# Designing a minibinder against the molybdopterin synthase sulfur carrier subunit from Chloroflexota

Target: MNITVQVRLYALLRDYHPGPDNSNPFSVTVPVGTTVIGLAEVLELPNGLLRNAFINNAACELDTCLNDSDSISLFPPVSGGNK

Starting binder: GEEEEEDETWKAMVKVMKQAKNPKQAQVVMEAYADLMEMYGGEVDEGPIKKIAKRAKDNGLLKLIAKLFKAIDDEKHKVFKKLQ

Predicted complex (target, then binder):
Amino acid sequence: MNITVQVRLYALLRDYHPGPDNSNPFSVTVPVGTTVIGLAEVLELPNGLLRNAFINNAACELDTCLNDSDSISLFPPVSGGNK
Amino acid sequence: GEEEEEDETWKAMVKVMKQAKNPKQAQVVMEAYADLMEMYGGEVDEGPIKKIAKRAKDNGLLKLIAKLFKAIDDEKHKVFKKLQ
Repeated sequence: MNITVQVRLYALLRDYHPGPDNSNPFSVTVPVGTTVIGLAEVLELPNGLLRNAFINNAACELDTCLNDSDSISLFPPVSGGNK
Repeated sequence: GEEEEEDETWKAMVKVMKQAKNPKQAQVVMEAYADLMEMYGGEVDEGPIKKIAKRAKDNGLLKLIAKLFKAIDDEKHKVFKKLQ
């Protein structure tokens, strides 16, 4: 079974937006049971560039499971990487 | 250190986000946070801060975004307040 979520990427993570306007949300379809970390893998975000997330405007741990129609906002570390 | 400062910055962001009353307000807060983080540690530049202030004013969020600035970067907070 699959779910569809809306994703917004912030700061340097916008470089990984599928385009064309990297400030806009985009839809991603993933299997039921996918976590925020799993979503980052689908989006091919480099290890260490995902630090913090909101699901539906509430802060969450990166191992939180997604639900259908969730709005996901992803943020990198302030220092721009794997530190 | 730097990791503790980043954690405190994120905690401040989360606190401000809890005060957003609808998805549009939440989006304005998240955009302001991202802009602040892109300026973090750099020279104070009025241009980007003026744009954040205008968006905050247009959405009735000047007080909330001022809280975000104060919590994260006091020098940019002073500029933000001056531009109102």

All structures and effects described here were predicted by computer, and none was measured.

## The central aromatic patch and its edges

The first mutant, M30L, E31D and E38N, was disfavored by the calculation relative to the starting binder, which served as the reference. On the binder's second helix, Met30 had lain against the target's Tyr10, Phe54, Ser73 and Phe75, whereas leucine reached only the phenylalanines. Asp31 hydrogen-bonded to the target's Tyr10 where glutamate had rested against it, and Asn38 lost touch with the target's Ala11. These shorter side chains may have covered the surface less well.

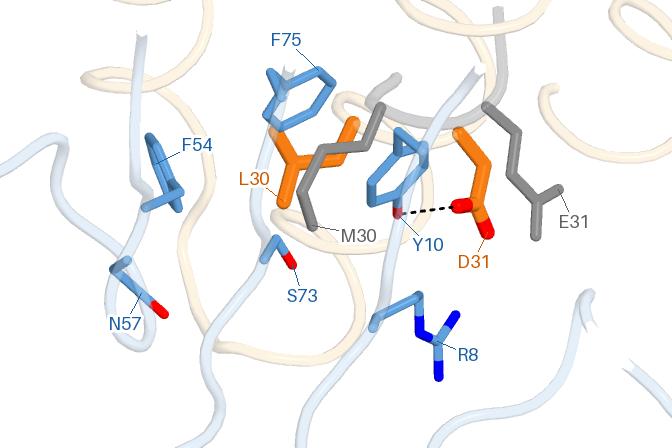
M30L and E31D near the target's Tyr10, Phe54, Ser73 and Phe75, with old side chains gray, new ones orange and target residues blue. Dashes in these pictures mark polar contacts in a single prediction; some don't hold up in repeat predictions, and the text doesn't count them.

With D7Y, M17E, A26I and E31G, the design was expected to be a much weaker binder. It could not be placed reliably on the target, so only the old contacts offer clues. The binder's Asp7 had formed a salt bridge with the target's Arg51, Met17 had touched Phe54 and Asn57, Ala26 had met Asn57, and Glu31 had met Tyr10. A charge beside a phenylalanine or extra bulk at the alanine site could each have been costly.

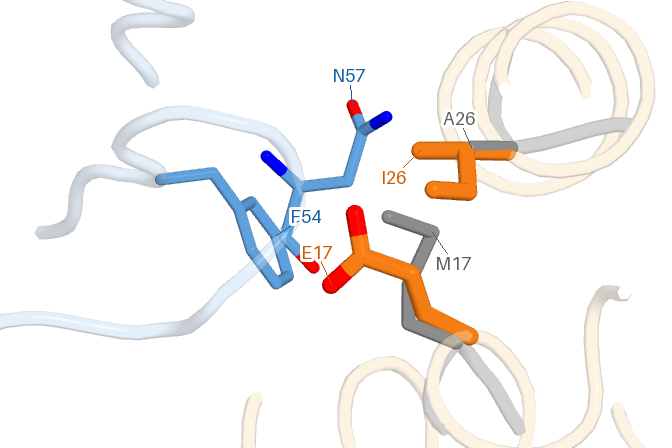
M17E and A26I near the target's Phe54 and Asn57, with the mutant laid onto the reference pose.

D7G, M13G and Y40W made little difference to the calculation, and the reference stayed. The glycines removed the salt bridge to the target's Arg51 and the contacts of the binder's Met13 with Phe54 and Phe75. However, the binder's Val14 and Met17 picked up those rings, perhaps compensating. Trp40, in the loop after the second helix, met the target's Val78 as tyrosine had.

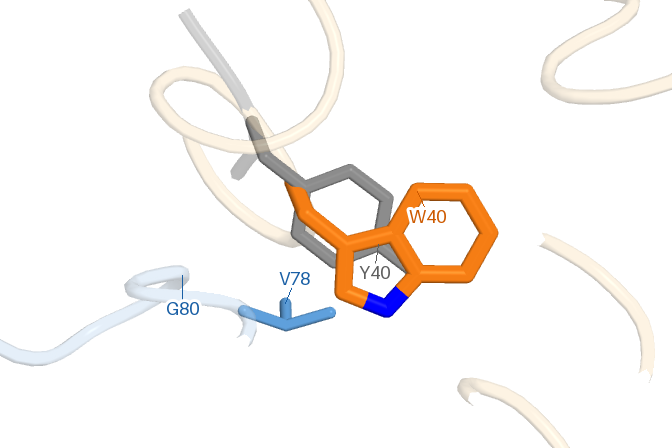
Y40W beside the target's Val78 and Gly80.

The calculation disfavored E3D, W10F, M17L and Y40I. The binder's Trp10, on the first helix, had spanned the target's Asn52, Phe54 and Phe75, and the smaller phenylalanine lost Phe75. Leu17 kept the target's Phe54 but lost Asn57, Ile40 only grazed Val78, and position 3 remained marginal to Arg51. Thinner coverage of the aromatic patch is a plausible cause, although no substitution was tested alone.

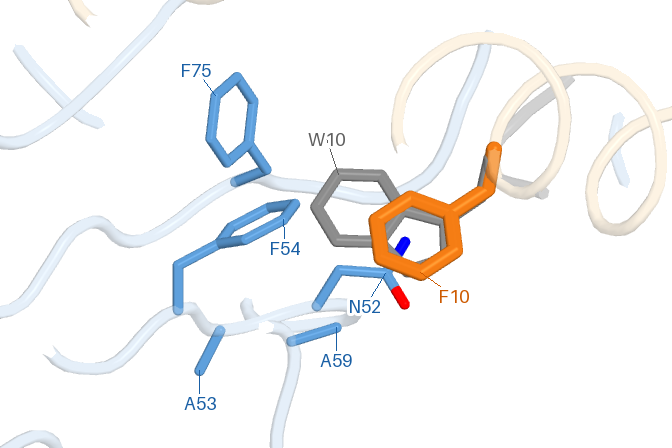
W10F among the target's Asn52, Ala53, Phe54, Ala59 and Phe75.

The mutant carrying K24R, M30K, M37I and A66G was favored by the calculation and became the reference. Lys30 kept methionine's contacts with the target's Tyr10, Phe54 and Phe75 while adding hydrogen bonds to Asn57 and Ser73. Lysine can suit such a site because its hydrocarbon stem lies along rings while its amine reaches polar groups. Ile37 extended methionine's contact with the target's Val78 to Ala11 and Pro76. Binder positions 24 and 66 had no lasting contact, so the gain probably came from positions 30 or 37. It came despite the binder's Glu6 losing its salt bridge to the target's Arg51.

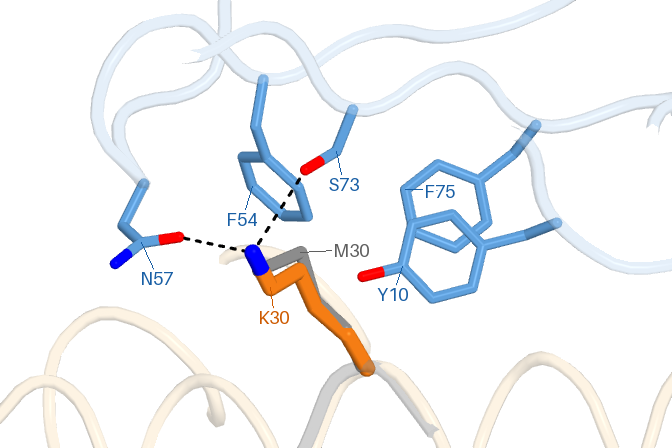
M30K with the target's Tyr10, Phe54, Asn57, Ser73 and Phe75.

## The target's arginines and C-terminal loop

E2L, K15R and Q27E left the predicted binding about the same and were not kept. Gln27, on the binder's second helix, had rested against the target's Arg8 and hydrogen-bonded to Tyr10. Glutamate did both and added a salt bridge to Arg8, while the other substitutions stayed off the interface. An exposed ion pair often gains little because both charges must shed water, which may explain the result.

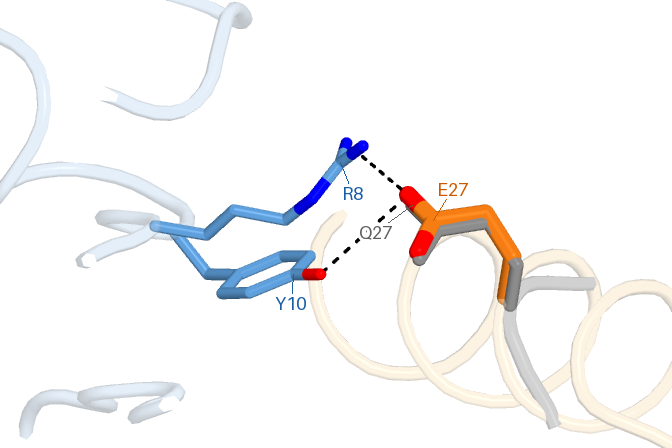
Q27E beside the target's Arg8 and Tyr10.

The calculation was similarly indifferent to E2L, Y40L and H77F. The binder's Tyr40 had lain against the target's Val78 and Ser79, while leucine merely brushed Val78. Binder positions 2 and 77 had no persistent partner before or after. The tyrosine's contacts therefore appeared dispensable, though the reference was unchanged.

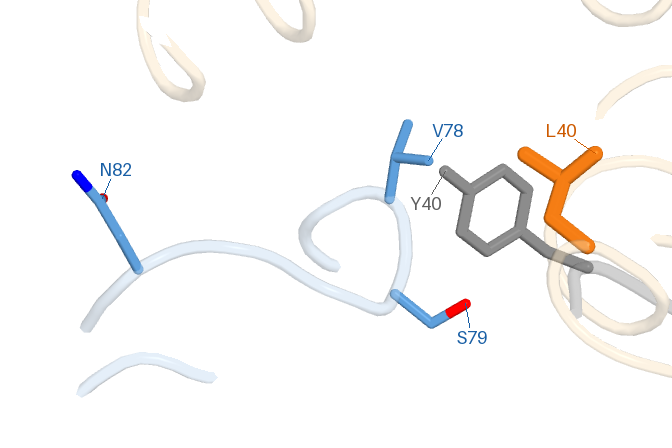
Y40L near the target's Val78, Ser79 and Asn82.

E6A, E38Q and Y40E were neither favored nor disfavored, and were set aside. Glu6, on the binder's first helix, had touched the target's Arg51, Pro77 and Val78 and hydrogen-bonded to the Val78 backbone. Alanine retained only the nonpolar contact with Val78. Gln38 still met the target's Ala11, and Glu40 left the interface. A new hydrogen bond from the binder's Trp10 to the target's Asn52 may have offset these losses.

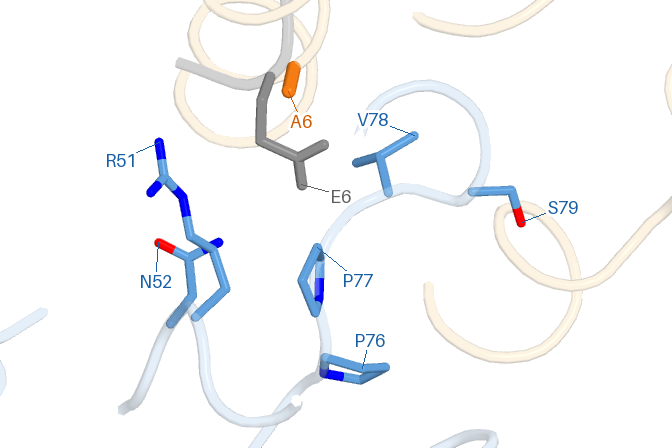
E6A near the target's Arg51, Asn52 and Pro76 through Ser79.

A weaker binder was expected from E6K, I37T, E38F and Y40S. Lys6 kept its hold on the target's Val78, including the backbone hydrogen bond, but lost Arg51 and Pro77. Thr37 gave up the target's Ala11 and Pro76, and Ser40 made no lasting contact. Phe38 spread across the target's Ala11, Pro76, Pro77 and Val78 without rescuing the design. Since the preceding mutant tolerated lost contacts at positions 6 and 40, the smaller, more polar residue at 37 is a reasonable suspect, as is a positive charge near Arg51.

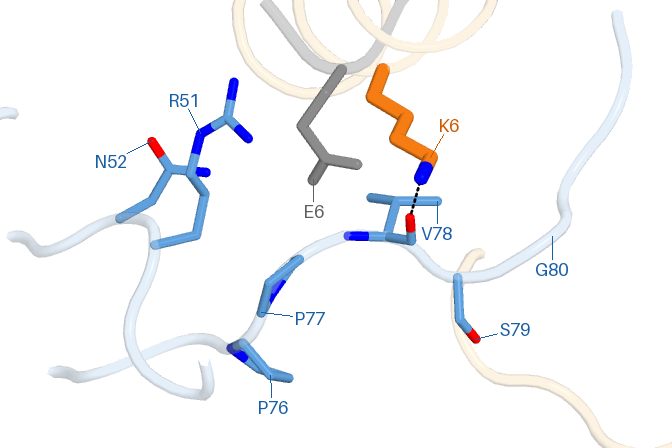
E6K near the target's Arg51, Asn52 and Pro76 through Gly80.

D7E, V14T and Q27R were strongly disfavored by the calculation. Glu7 lost the salt bridge and only skimmed the target's Arg51, and Thr14 lost valine's contact with Ala59. Arg27 left the target's Arg8 and Tyr10 for Asn57, possibly repelled by the like charge of Arg8. The binder's Trp10 also came away from the target's Phe54 and Phe75, suggesting that the disturbance reached the center of the interface.

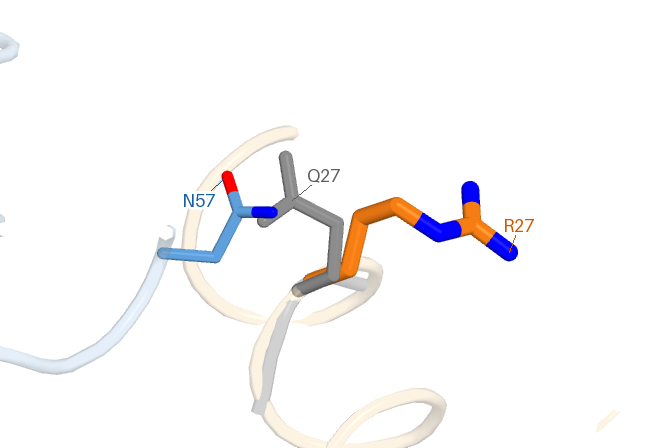
Q27R near the target's Asn57, with the reference binder laid onto the mutant's pose.

Combining E6F, D7T and W10Y on the first helix gave what was expected to be a far weaker binder. Phe6 and Thr7 held no target residue, ending their predecessors' contacts with Arg51, Pro77 and Val78. The binder's new Tyr10 touched the target's Asn52 and Phe54 but missed Phe75, just as phenylalanine had, and its Lys30 lost Phe54. Both replacements of the tryptophan thus suggest that its larger ring system is needed to span the patch.

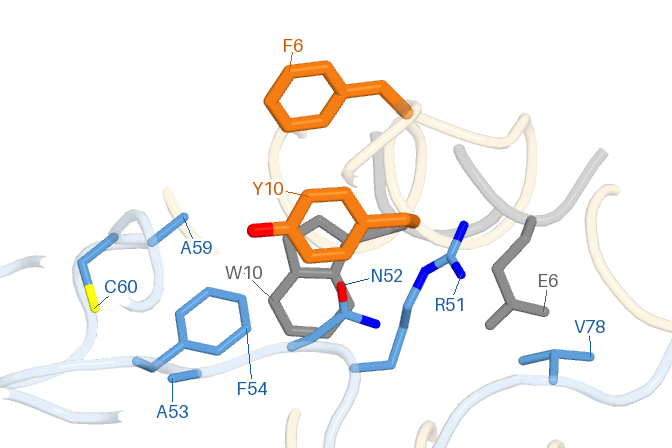
W10Y and E6F near the target's Arg51, Asn52, Phe54, Ala59 and Val78.

## The rim of the interface and the binder's outer helices

E38S, G47A and K57R yielded a design expected to be a stronger binder, and it became the reference. Glu38 had rested against the target's Ala11, whereas serine only lightly touched Ala11 and Ser79. The other substitutions lay on the binder's third helix, without steady target contact. The contacts do not explain the gain, although alanine generally stabilizes a helix better than glycine.

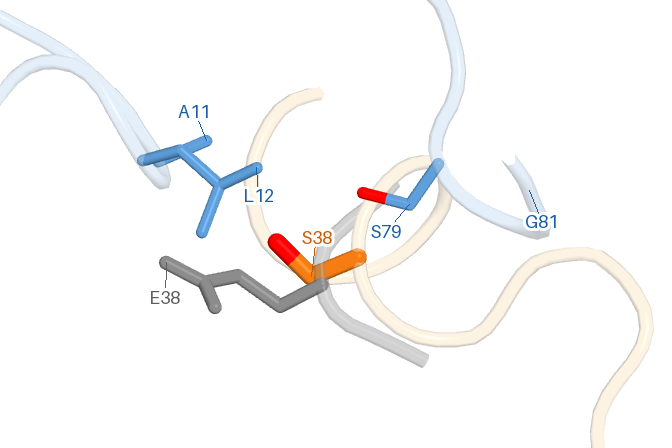
E38S near the target's Ala11, Leu12, Ser79 and Gly81.

E2L, Q27E and I72G together were disfavored by the calculation. Glu27 again added a salt bridge to the target's Arg8, and Leu2 grazed Val78 and Gly80. Both substitutions had appeared earlier in a neutral mutant, which casts suspicion on I72G. That position, on the binder's fourth helix, did not contact the target, but glycine there may have loosened the fold. The binder's Thr9 and Ala26 also lost the target's Val78 and Asn57, respectively.

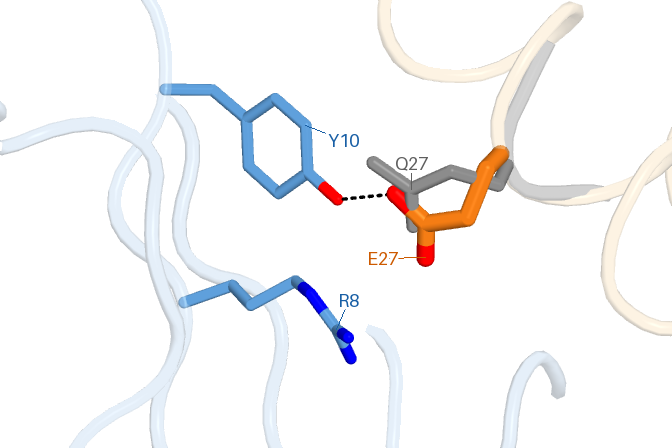
Q27E with the target's Arg8 and Tyr10.

The calculation weighed heavily against E31R, I37Y and Y40K. In the current reference, the binder's Glu31 formed a salt bridge with the target's Arg14, which arginine lost, keeping only a faint contact with Tyr10. Ile37 had met the target's Ala11, Pro76 and Val78, and its backbone had hydrogen-bonded to Ser79. Tyrosine retained only Val78, and Lys40 traded Val78 and Ser79 for a glancing contact with Asn82. Charge reversal and a poorly fitting ring could both have contributed.

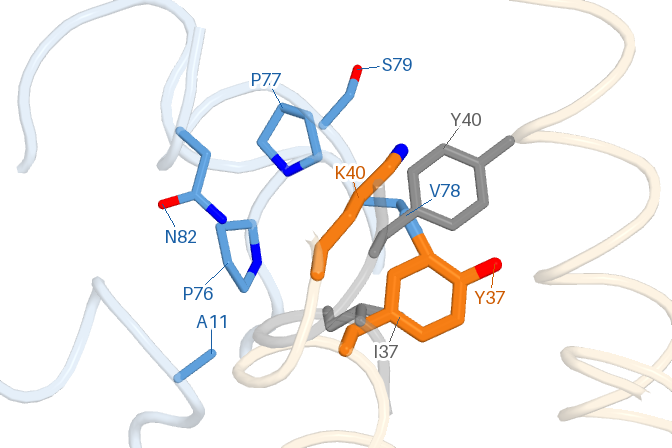
I37Y and Y40K near the target's Ala11, Pro76 through Ser79, and Asn82.

For T9V, Q27E and Y40L, predicted binding hardly moved, and the reference stood. Val9, on the binder's first helix, met the target's Val78 as the similarly shaped threonine had, while Leu40 made only slight contact there. Glu27 once more paired with the target's Arg8 without evident benefit.

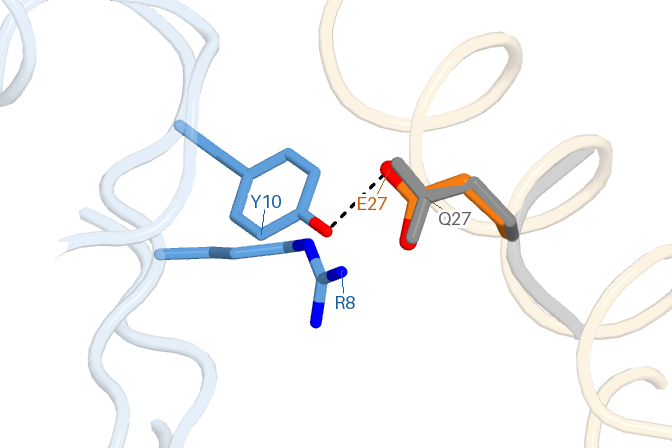
Q27E alongside the target's Arg8 and Tyr10.

Y40L, V44P and K76H were favored by the calculation, and this mutant became the reference. Leu40 replaced tyrosine's firmer contact with the target's Val78 and Ser79 with light touches from Val78 through Gly81. Neither the binder's Pro44, in a loop, nor His76, on its fifth helix, engaged the target. Because Y40L had already appeared in neutral mutants, the gain may have been indirect, perhaps from proline stiffening the loop.

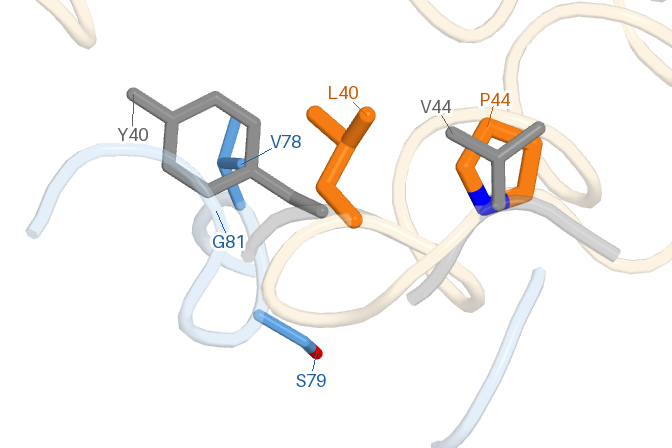
Y40L and V44P, shown with the target's Val78, Ser79 and Gly81.

## The close-fitting positions of the two contact helices

E2M, V14L and K30Y were expected to make a much weaker binder. No dependable bound structure emerged. Binder position 2 had been off the interface, but Val14 had met the target's Ala59, and Lys30 had joined the aromatic patch to Asn57 and Ser73. A rigid tyrosine probably could not reproduce lysine's fit, and leucine may have crowded Ala59.

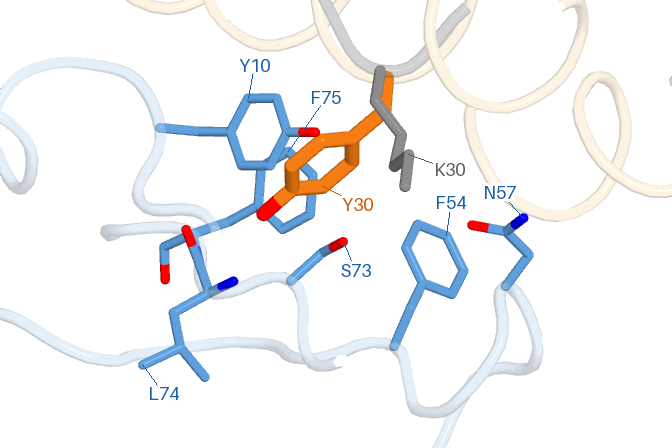
K30Y near the target's Tyr10, Phe54, Asn57, Ser73 and Phe75, with the mutant laid onto the reference pose.

The calculation strongly disfavored E6G, A26V, A34R and G41N. This mutant's placement was also too uncertain to interpret. In the reference, the binder's Glu6 had touched the target's Arg51, Pro77 and Val78, Ala26 had met Asn57, Ala34 had met Tyr10, and Gly41 had brushed Gly80 and Gly81. Since alanine had been tolerated at position 6, bulk at the formerly small positions is a likelier cause than the lost glutamate contacts, though glycine could also have destabilized the first helix.

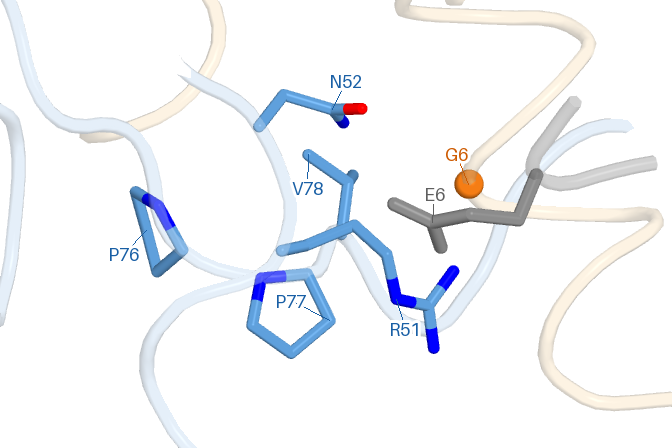
E6G, shown with the target's Arg51, Asn52, Pro76, Pro77 and Val78.

## What the target wants from a binder

The best design was the mutant that introduced Y40L, V44P and K76H, which also inherited K24R, M30K, M37I, A66G, E38S, G47A and K57R. It was expected to be a far stronger binder than the starting design, and its interface was predicted with confidence.

Final binder: GEEEEEDETWKAMVKVMKQAKNPRQAQVVKEAYADLISMLGGEPDEAPIKKIAKRARDNGLLKLIGKLFKAIDDEHHKVFKKLQ

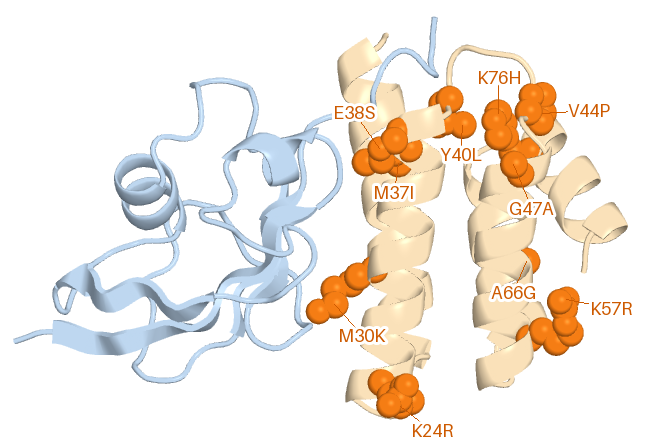
The final complex, with the target pale blue, the binder pale orange and side chains that differ from the start as orange spheres.

The predictions favor two helices covering the target's Tyr10, Phe54 and Phe75, although substitutions always came in groups and each preference is an inference. At the center, they favor tryptophan at binder position 10 to span Asn52, Phe54 and Phe75, and lysine at 30 to cross the rings and hydrogen-bond to Asn57 and Ser73. Around these, they favor isoleucine at 37 against Pro76 and Val78, methionine at 17 against Phe54 and Asn57, valine at 14 against Ala59, and alanines at 26 and 34.

At the edges, the predictions favor glutamate at binder position 31 facing the target's Arg14, and accept glutamine or glutamate at 27 facing Arg8. Acidic residues at 3, 6 and 7 complemented the target's Arg51, though those at 6 and 7 could each be lost in a neutral mutant. Binder position 40 tolerated varied side chains, and serine sufficed at 38.

The predictions argue against positive charges facing the target's arginines, smaller rings at binder position 10, tyrosine at 30 or 37, and added bulk at 14, 26 or 34. They also suggest protecting residues that may support the fold, such as the binder's Ile72, since added contacts alone did not reliably improve a design.